Nanobody variants against a bacterial glycine cleavage system H protein

Target sequence: MKFTKDHEWVEITGNEAFVGITAYAAEALGDVVFVEIPDVGKTLKKGDSFAVVESVKAASDVYAPVSGEVIEANTDLSGAPETINAVPEAGGWIAKIKLSDVSELDALMDRAAYEDYLSTL

Starting nanobody sequence: EVQLVESGGGLVQPGGSLTLSCAASGFTFTPDMMAWYRQAPGKKRELVAYIYIDGGSYRMKSVKGRFTISRDNAKNSVYLQMNSLRAEDTAVYYCAALLRVPSPPYWGQGTLVTVSS

A model of the two together, with the target as the first chain:
């Protein structure tokens, strides 16, 4: 699993990846009440806002950690947005992306780097 | 056949300590993540802490400094050391294991922890 400074995670399988927000981000947001999921077929560039996670406290954009095409979106989040709080790094995935530039993964943090980053916040 | 078996629950006074254990069996591969959840009466099941195969972990703010999660990958076991227990920690505690995203977690049957005078 790879991570961004914006608290997105990426789980890679071949040239495809699942994307979501970390448990740190989910706890910081509080109770999630709405998720704007992306349309299947949307082309993303790294850094694009592709989803929104809204809690009773705040709304946060979710930024594409890598470039690619959305090939699957987690439609369960439309009816059960609290899944983000319950299983943020498992069933709380937001989109599956077919990667267009695998080299972009090299810039992402591994778990040790992300945990070190969290210690500075 | 995958099984998760929790143990170590019981009745304890406020300020006391308990160690919960969970043994996982029947996995072909070591689970990527193991976790403890809890469910108090009338409340939703909530995450308490998780730990990855590499030892990276996260604890929810409400238990940080009081609870410690650890795992033994050779035994496929996860532990929750609970210190400075409070009445609000009373719940059924569930062990969970995740092989990989997006697979659903496997769940244990739960162990009751009661914190009361």
């Amino acid at each position: 699993m790879k991570f961004t400074k914006d608290h997105e995670w990426v789980e890679i399988t071949g040239n495809e990846a699942f994307v979501g927000i970390t448990a740190y981000a989910a706890e910081a947001l509080g109770d999630v009440v709405f998720v704007e999921i992306p349309d299947v077929g949307k082309t993303l560039k790294k850094g694009d806002s592709f989803a929104v996670v809204e809690s009773v406290k705040a709304a946060s954009d979710v930024y594409a950690p890598v470039s690619g095409e959305v090939i699957e979106a987690n439609t369960d989040l439309s009816g059960a947005p609290e899944t983000i709080n319950a299983v943020p790094e498992a069933g709380g995935w937001i989109a599956k992306i077919k990667l267009s530039d695998v080299s972009e993964l090299d810039a992402l943090m591994d778990r040790a780097a992300y945990e070190d980053y969290l210690s500075t916040l | 056949e995958v099984q998760l078996v929790e143990s170590g629950g019981g009745l304890v006074q406020p300020g006391g300590s308990l160690t919960l254990s969970c043994a996982a069996s029947g996995f072909t591969f070591t689970p990527d993540m193991m976790a403890w959840y809890r469910q108090a009466p009338g409340k939703k099941r909530e995450l308490v802490a998780y730990i990855y195969i590499d030892g990276g972990s996260y604890r929810m703010k409400s238990v940080k400094g009081r609870f410690t999660i650890s795992r033994d990958n050779a035994k496929n076991s996860v532990y929750l050391q609970m210190n400075s227990l409070r009445a609000e920690d009373t719940a059924v505690y569930y062990c969970a294991a995740l092989l990989r995203v997006p697979s659903p977690p496997y769940w244990g049957q739960g162990t009751l922890v009661t914190v009361s005078s």

The site on the H protein combines helix residues (A23, Y24, E27, A86, R111, E115), strand residues (W9, E11, F18) and a loop that includes V87, E89, A90 and W93. In the starting design, the binder's CDR2 meets E89 and most of these helix residues, CDR3 covers the strand residues and part of the loop, and the framework reaches A86 and E27. Numbering is sequential along each chain and follows no antibody scheme. All structures and effects here come from computational prediction, not measurement.

Each variant is compared with the parent sequence, the best design up to that point. The first carries Y52→M in CDR2, where the tyrosine hydrogen-bonds to target E89 and lies against R111. The predicted effect is negative, so the tyrosine stays. The variant has no reliably modelled binding mode, which leaves the cause uncertain.

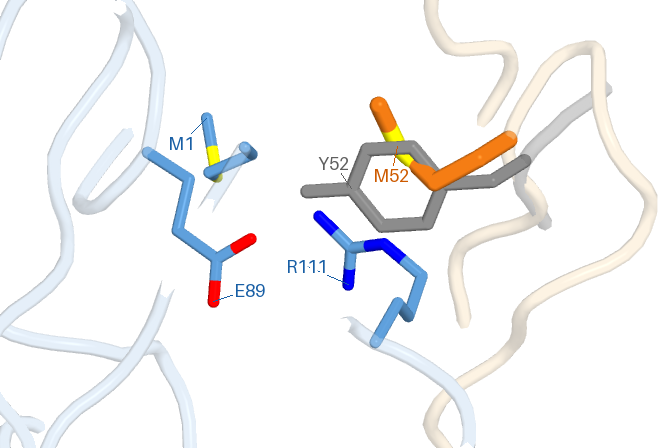
Y52→M beside target M1, E89 and R111, with the old side chain in gray, the new one in orange and target residues in blue. Each close-up shows one of several predicted models, with close polar atoms joined by dashes; some don't hold up in repeat predictions, and the text doesn't count them.

Y50→F, also in CDR2, removes the hydroxyl from a tyrosine that touches target A23 and hydrogen-bonds to E89. The calculation strongly disfavors it, and the parent sequence is unchanged. The complex is too uncertain to show what the phenylalanine does.

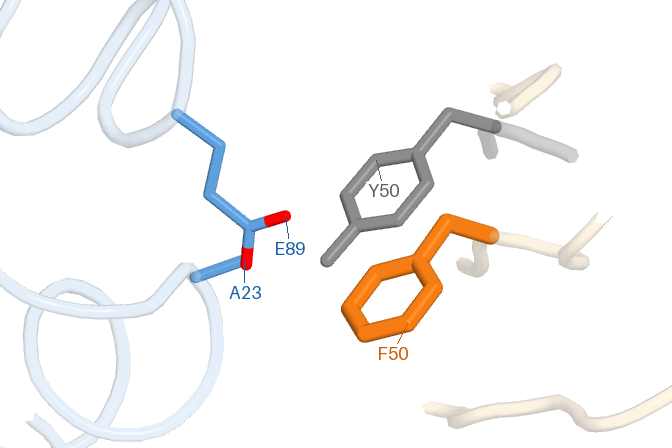
Y50→F beside target A23 and E89.

L98→I changes a CDR3 leucine that rests on target A90. The mutation is computed to be favorable and enters the parent sequence. Isoleucine still touches A90, while binder D32 comes close to target E11, a pairing of like charges that should not help. The contacts do not explain the gain, though a β-branched residue may steady the loop.

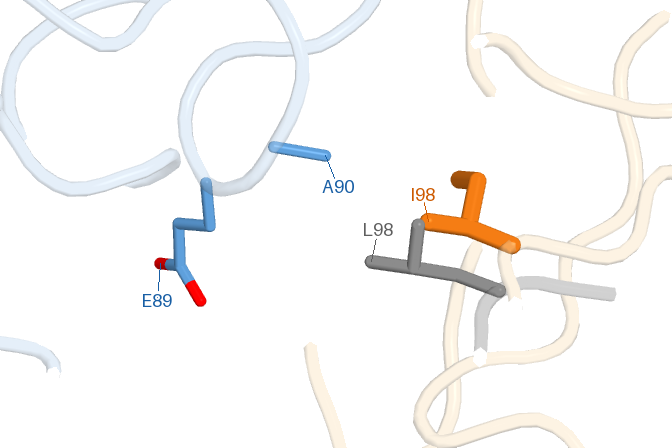
L98→I near target E89 and A90.

Y50→F is now made with I98 in place, where the tyrosine lies against target A23 and E89 and hydrogen-bonds to the latter. The predicted effect is positive, and F50 is carried forward. The ring keeps both neighbors without the hydrogen bond. Binder L47 gains target P88, and binder M60 leaves target E27. Ring packing appears sufficient here, and the reversal shows that one mutation can fare very differently in nearly identical sequences.

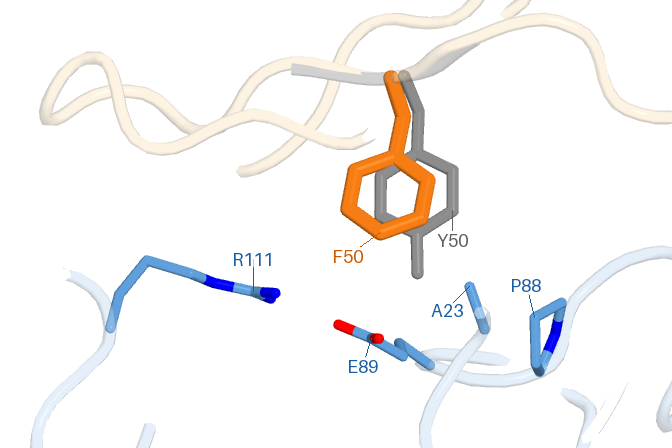
Y50→F among target A23, P88, E89 and R111.

Y52→L replaces a tyrosine that now touches target M1 as well as R111 and still hydrogen-bonds to E89. This variant is computed to be highly unfavorable and is dropped. It yields no dependable structure, but leucine may be the wrong length and shape to span these neighbors.

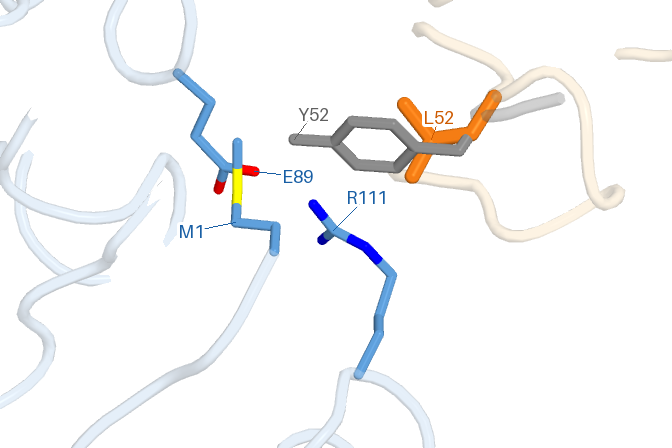
Y52→L with target M1, E89 and R111.

V101→I enlarges a CDR3 valine that contacts target W9, E11, F18 and A90. It is favored by the calculation and joins the parent sequence. Isoleucine retains W9 and E11 and reaches target M1, giving up F18 and A90. Binder P102 picks up target A90, and binder M60 returns to target E27. The extra carbon probably lets the loop fit this largely nonpolar patch more closely.

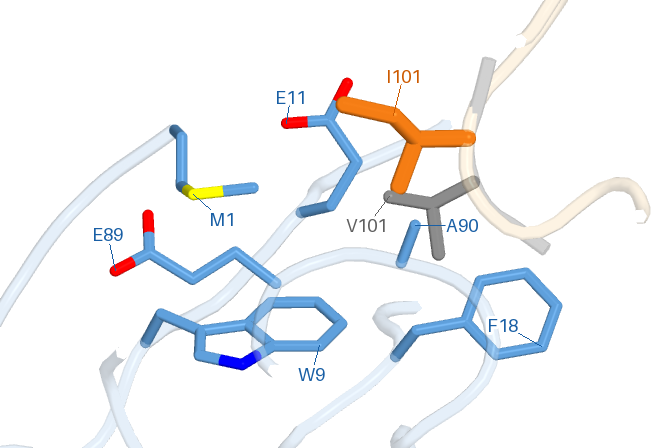
V101→I among target M1, W9, E11, F18, E89 and A90.

Y52→M is made again in the updated parent sequence, removing the tyrosine that meets target M1 and R111 and hydrogen-bonds to E89. The predicted effect is about neutral, and Y52 is retained. Methionine contacts only R111. The hydrogen bond therefore seems dispensable in this background, at least when a flexible, unbranched side chain takes the ring's place.

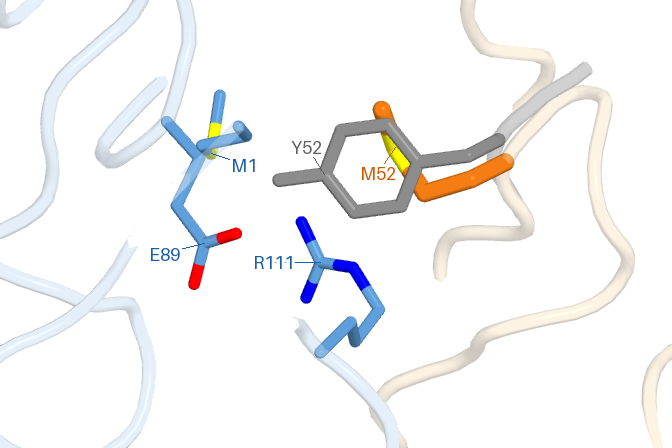
Y52→M near target M1, E89 and R111.

P102→S alters a CDR3 proline nestled against target F18, A90 and W93. The calculation disfavors the change, so the proline remains. Serine keeps only F18. Binder I101 gains a backbone-to-backbone hydrogen bond with target G91 but loses target M1, and binder D32 moves away from target E11. Apparently neither the new bond nor the separation of like charges makes up for proline's nonpolar packing and rigidity.

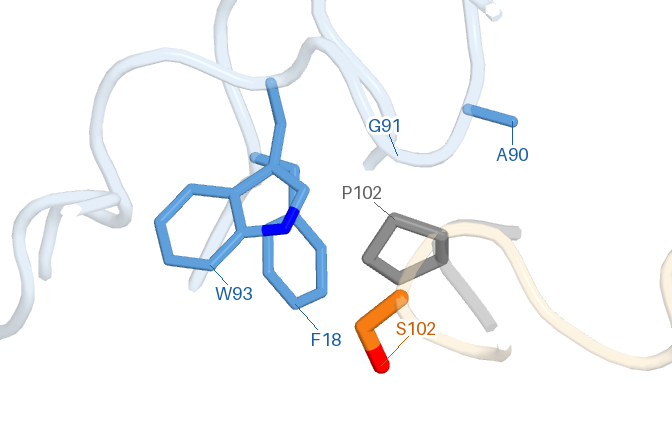
P102→S beside target F18, A90, G91 and W93.

I101→F puts an aromatic ring where isoleucine touches target M1, W9 and E11. The predicted effect is strongly negative, and the mutation is discarded. Phenylalanine meets target W9, E11, F18 and A90, as valine did. Across the interface, binder Y58 loses target Y24 and binder M60 loses target E27, while binder D32 again parts from target E11. The bulky ring may shift the whole binder, sacrificing fit elsewhere.

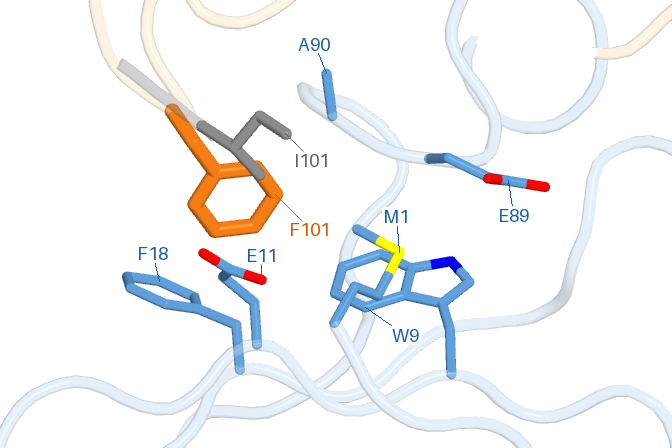
I101→F among target M1, W9, E11, F18, E89 and A90.

Y58→N shortens a CDR2 side chain that lies across target A23 and Y24 and hydrogen-bonds to E27. It is computed to be very unfavorable, and Y58 stays. No trustworthy pose emerges, but asparagine is probably too small to cover the helix surface and reach the glutamate as well.

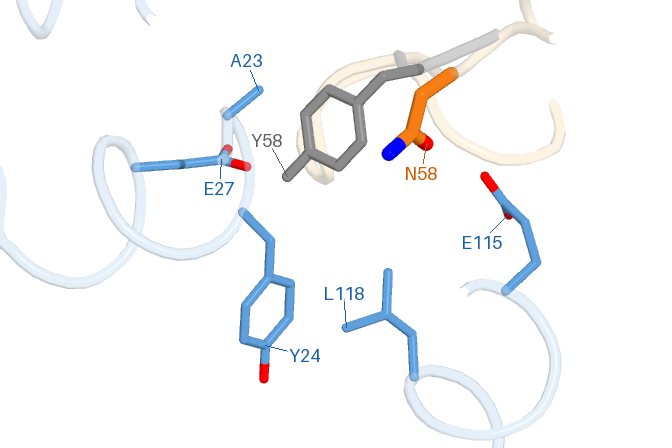
Y58→N with target residues including A23, Y24 and E27.

Y52→I places a β-branched residue where tyrosine contacts target M1 and R111 and hydrogen-bonds to E89. Strongly disfavored by the calculation, it is set aside. Isoleucine touches only R111, binder M33 loses target E89, and binder M60 loses target E27. Methionine gives up the same local contacts at no evident cost, so the branched shape is the likelier problem, consistent with the leucine result.

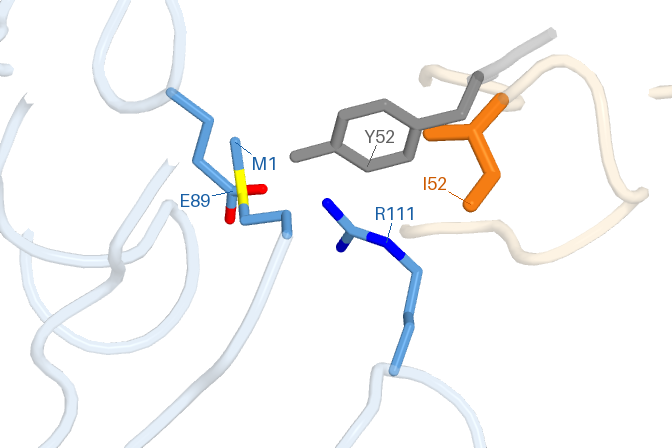
Y52→I beside target M1, E89 and R111.

S57→N changes a CDR2 serine that only grazes target E115. The calculation shows essentially no preference, and the serine is kept. Asparagine is just as marginal a neighbor of E115, which probably explains why so little changes.

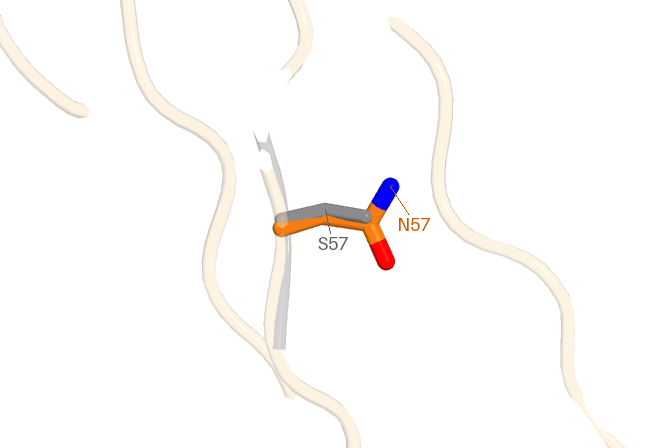
S57→N, with no target residue near enough to draw.

G56→E adds an acidic side chain to a CDR2 glycine at the fringe of target R111 and E115. The predicted effect is large and negative, leaving the parent sequence as it is. Glutamate lies against R111 without forming a salt bridge. Repulsion from E115 could be responsible, as could the loss of a backbone conformation that glycine adopts easily.

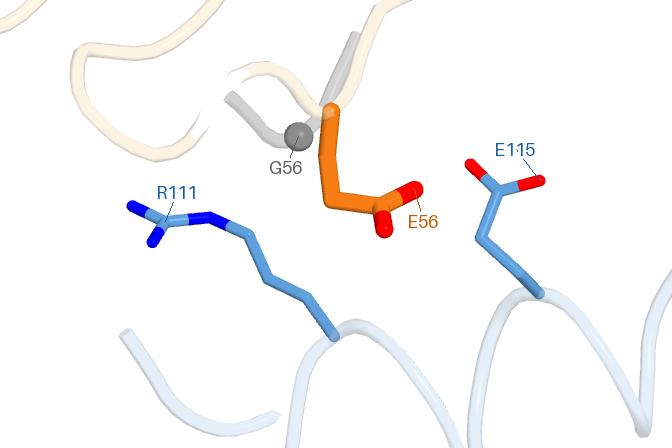
G56→E near target R111 and E115.

F50→W expands the ring that sits against target A23 and E89. This is computed to be strongly unfavorable, so F50 remains. Tryptophan leaves A23 and contacts target V87, P88 and E89, while binder M33 and L47 lose their contacts with that loop. A salt bridge appears between binder K44 and target D31. The larger ring seems to displace its neighbors and tilt the binder, at a cost the salt bridge does not repay.

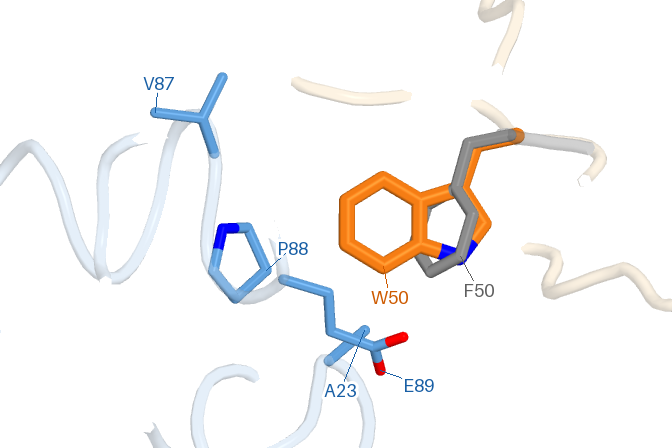
F50→W among target A23, V87, P88 and E89.

S57→T adds a methyl group to the serine just within reach of target E115. The mutation is disfavored by the calculation and is not kept. Threonine also makes scant contact with E115, but binder Y58 loses target Y24 and binder M60 loses target E27. Since asparagine is tolerated, branching next to the backbone may be what disturbs the adjoining residues.

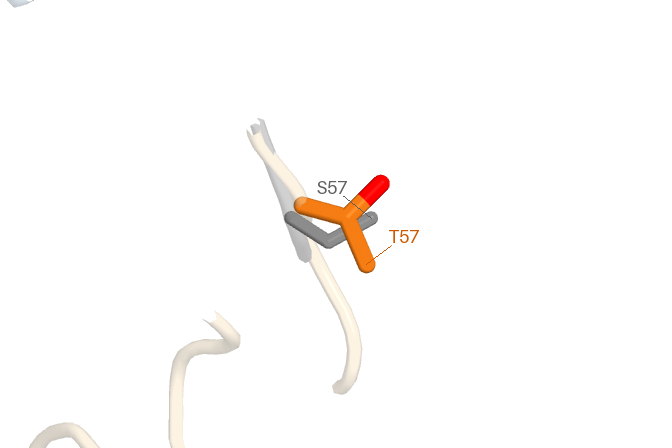
S57→T, with no target residue close enough to appear.

Y52→W offers a larger aromatic group in place of the tyrosine that touches target M1 and R111 and hydrogen-bonds to E89. The predicted effect is sharply negative, and the tyrosine stays. Tryptophan contacts all three but makes no hydrogen bond, while binder M33 loses target E89 and binder P102 loses target A90. Given the neutral methionine variant, excess bulk is a more plausible cause than the missing bond.

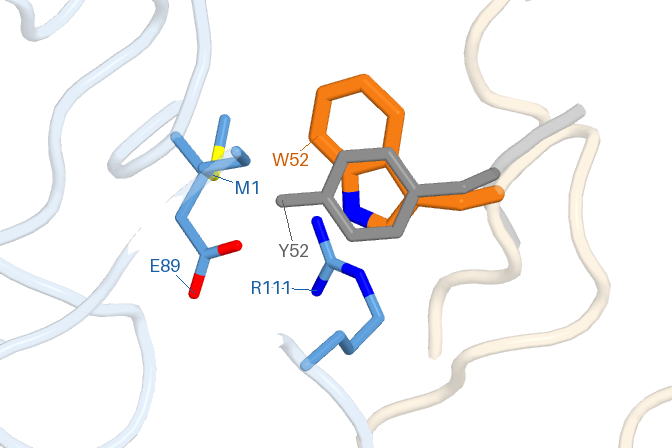
Y52→W with target M1, E89 and R111.

M33→R introduces a positive charge in CDR1, where methionine leans on target E89. The calculation heavily disfavors it, and M33 is retained. Arginine hydrogen-bonds to the backbone of E89 instead of pairing with its carboxylate. Binder I101 trades target M1 for F18, and binder P102 loses target A90. Accommodating the long, charged side chain probably unsettles CDR3.

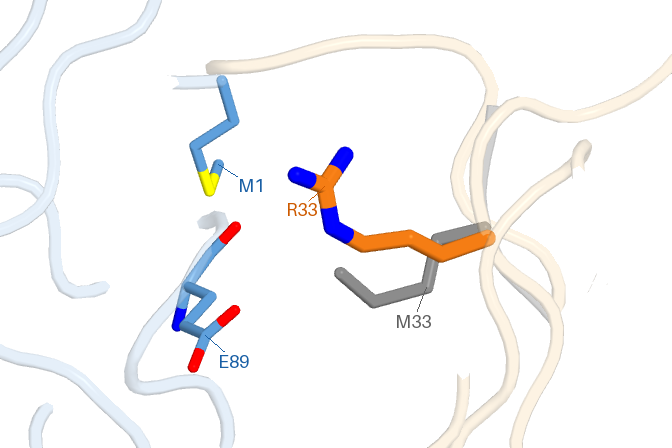
M33→R beside target M1 and E89.

The best design in the series combines L98→I, Y50→F and V101→I. Its interface is confidently modelled, and it is computed to be far more favorable than the start.

Final nanobody sequence: EVQLVESGGGLVQPGGSLTLSCAASGFTFTPDMMAWYRQAPGKKRELVAFIYIDGGSYRMKSVKGRFTISRDNAKNSVYLQMNSLRAEDTAVYYCAAILRIPSPPYWGQGTLVTVSS

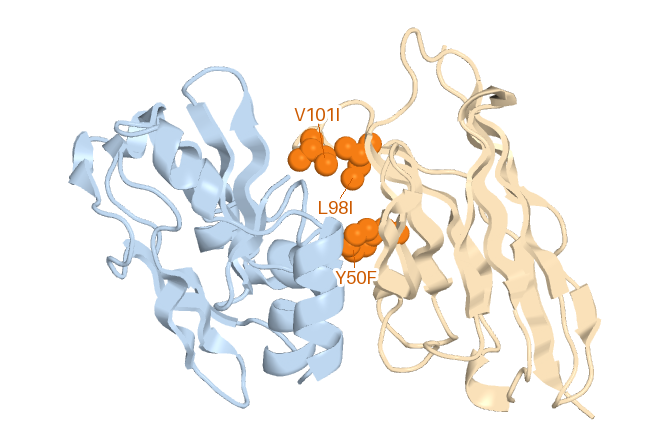
The final complex, with the target in pale blue, the binder in pale orange and side chains that differ from the start as orange spheres.

Against this target, the predictions favor closely fitted, mostly nonpolar packing. Around target E89, they prefer binder M33, F50 and Y52. Phenylalanine at 50 is favored only with I98 present, and methionine matches tyrosine at 52 only in the improved background. The helix bearing target A23, Y24 and E27 is best served by binder Y58, which supplies both a ring and a hydrogen bond, with support from binder M60 and the K61 backbone. Framework residues Y37 and L47 meet target A86 and P88, although neither is varied here. In CDR3, the calculation prefers isoleucine at 98, isoleucine at 101 against target M1, W9 and E11, and proline at 102 against target F18, A90 and W93.

In the binder, the predictions argue against tryptophan at 50 or 52, phenylalanine at 101, branched aliphatic residues at 52, threonine at 57, and small polar replacements for Y58 or P102. They also disfavor arginine at 33 and glutamate at 56, even though each has an opposite charge nearby on the target. A side chain that fits its own space and leaves the rest of the interface seated is expected to do better than one that merely touches more of the target.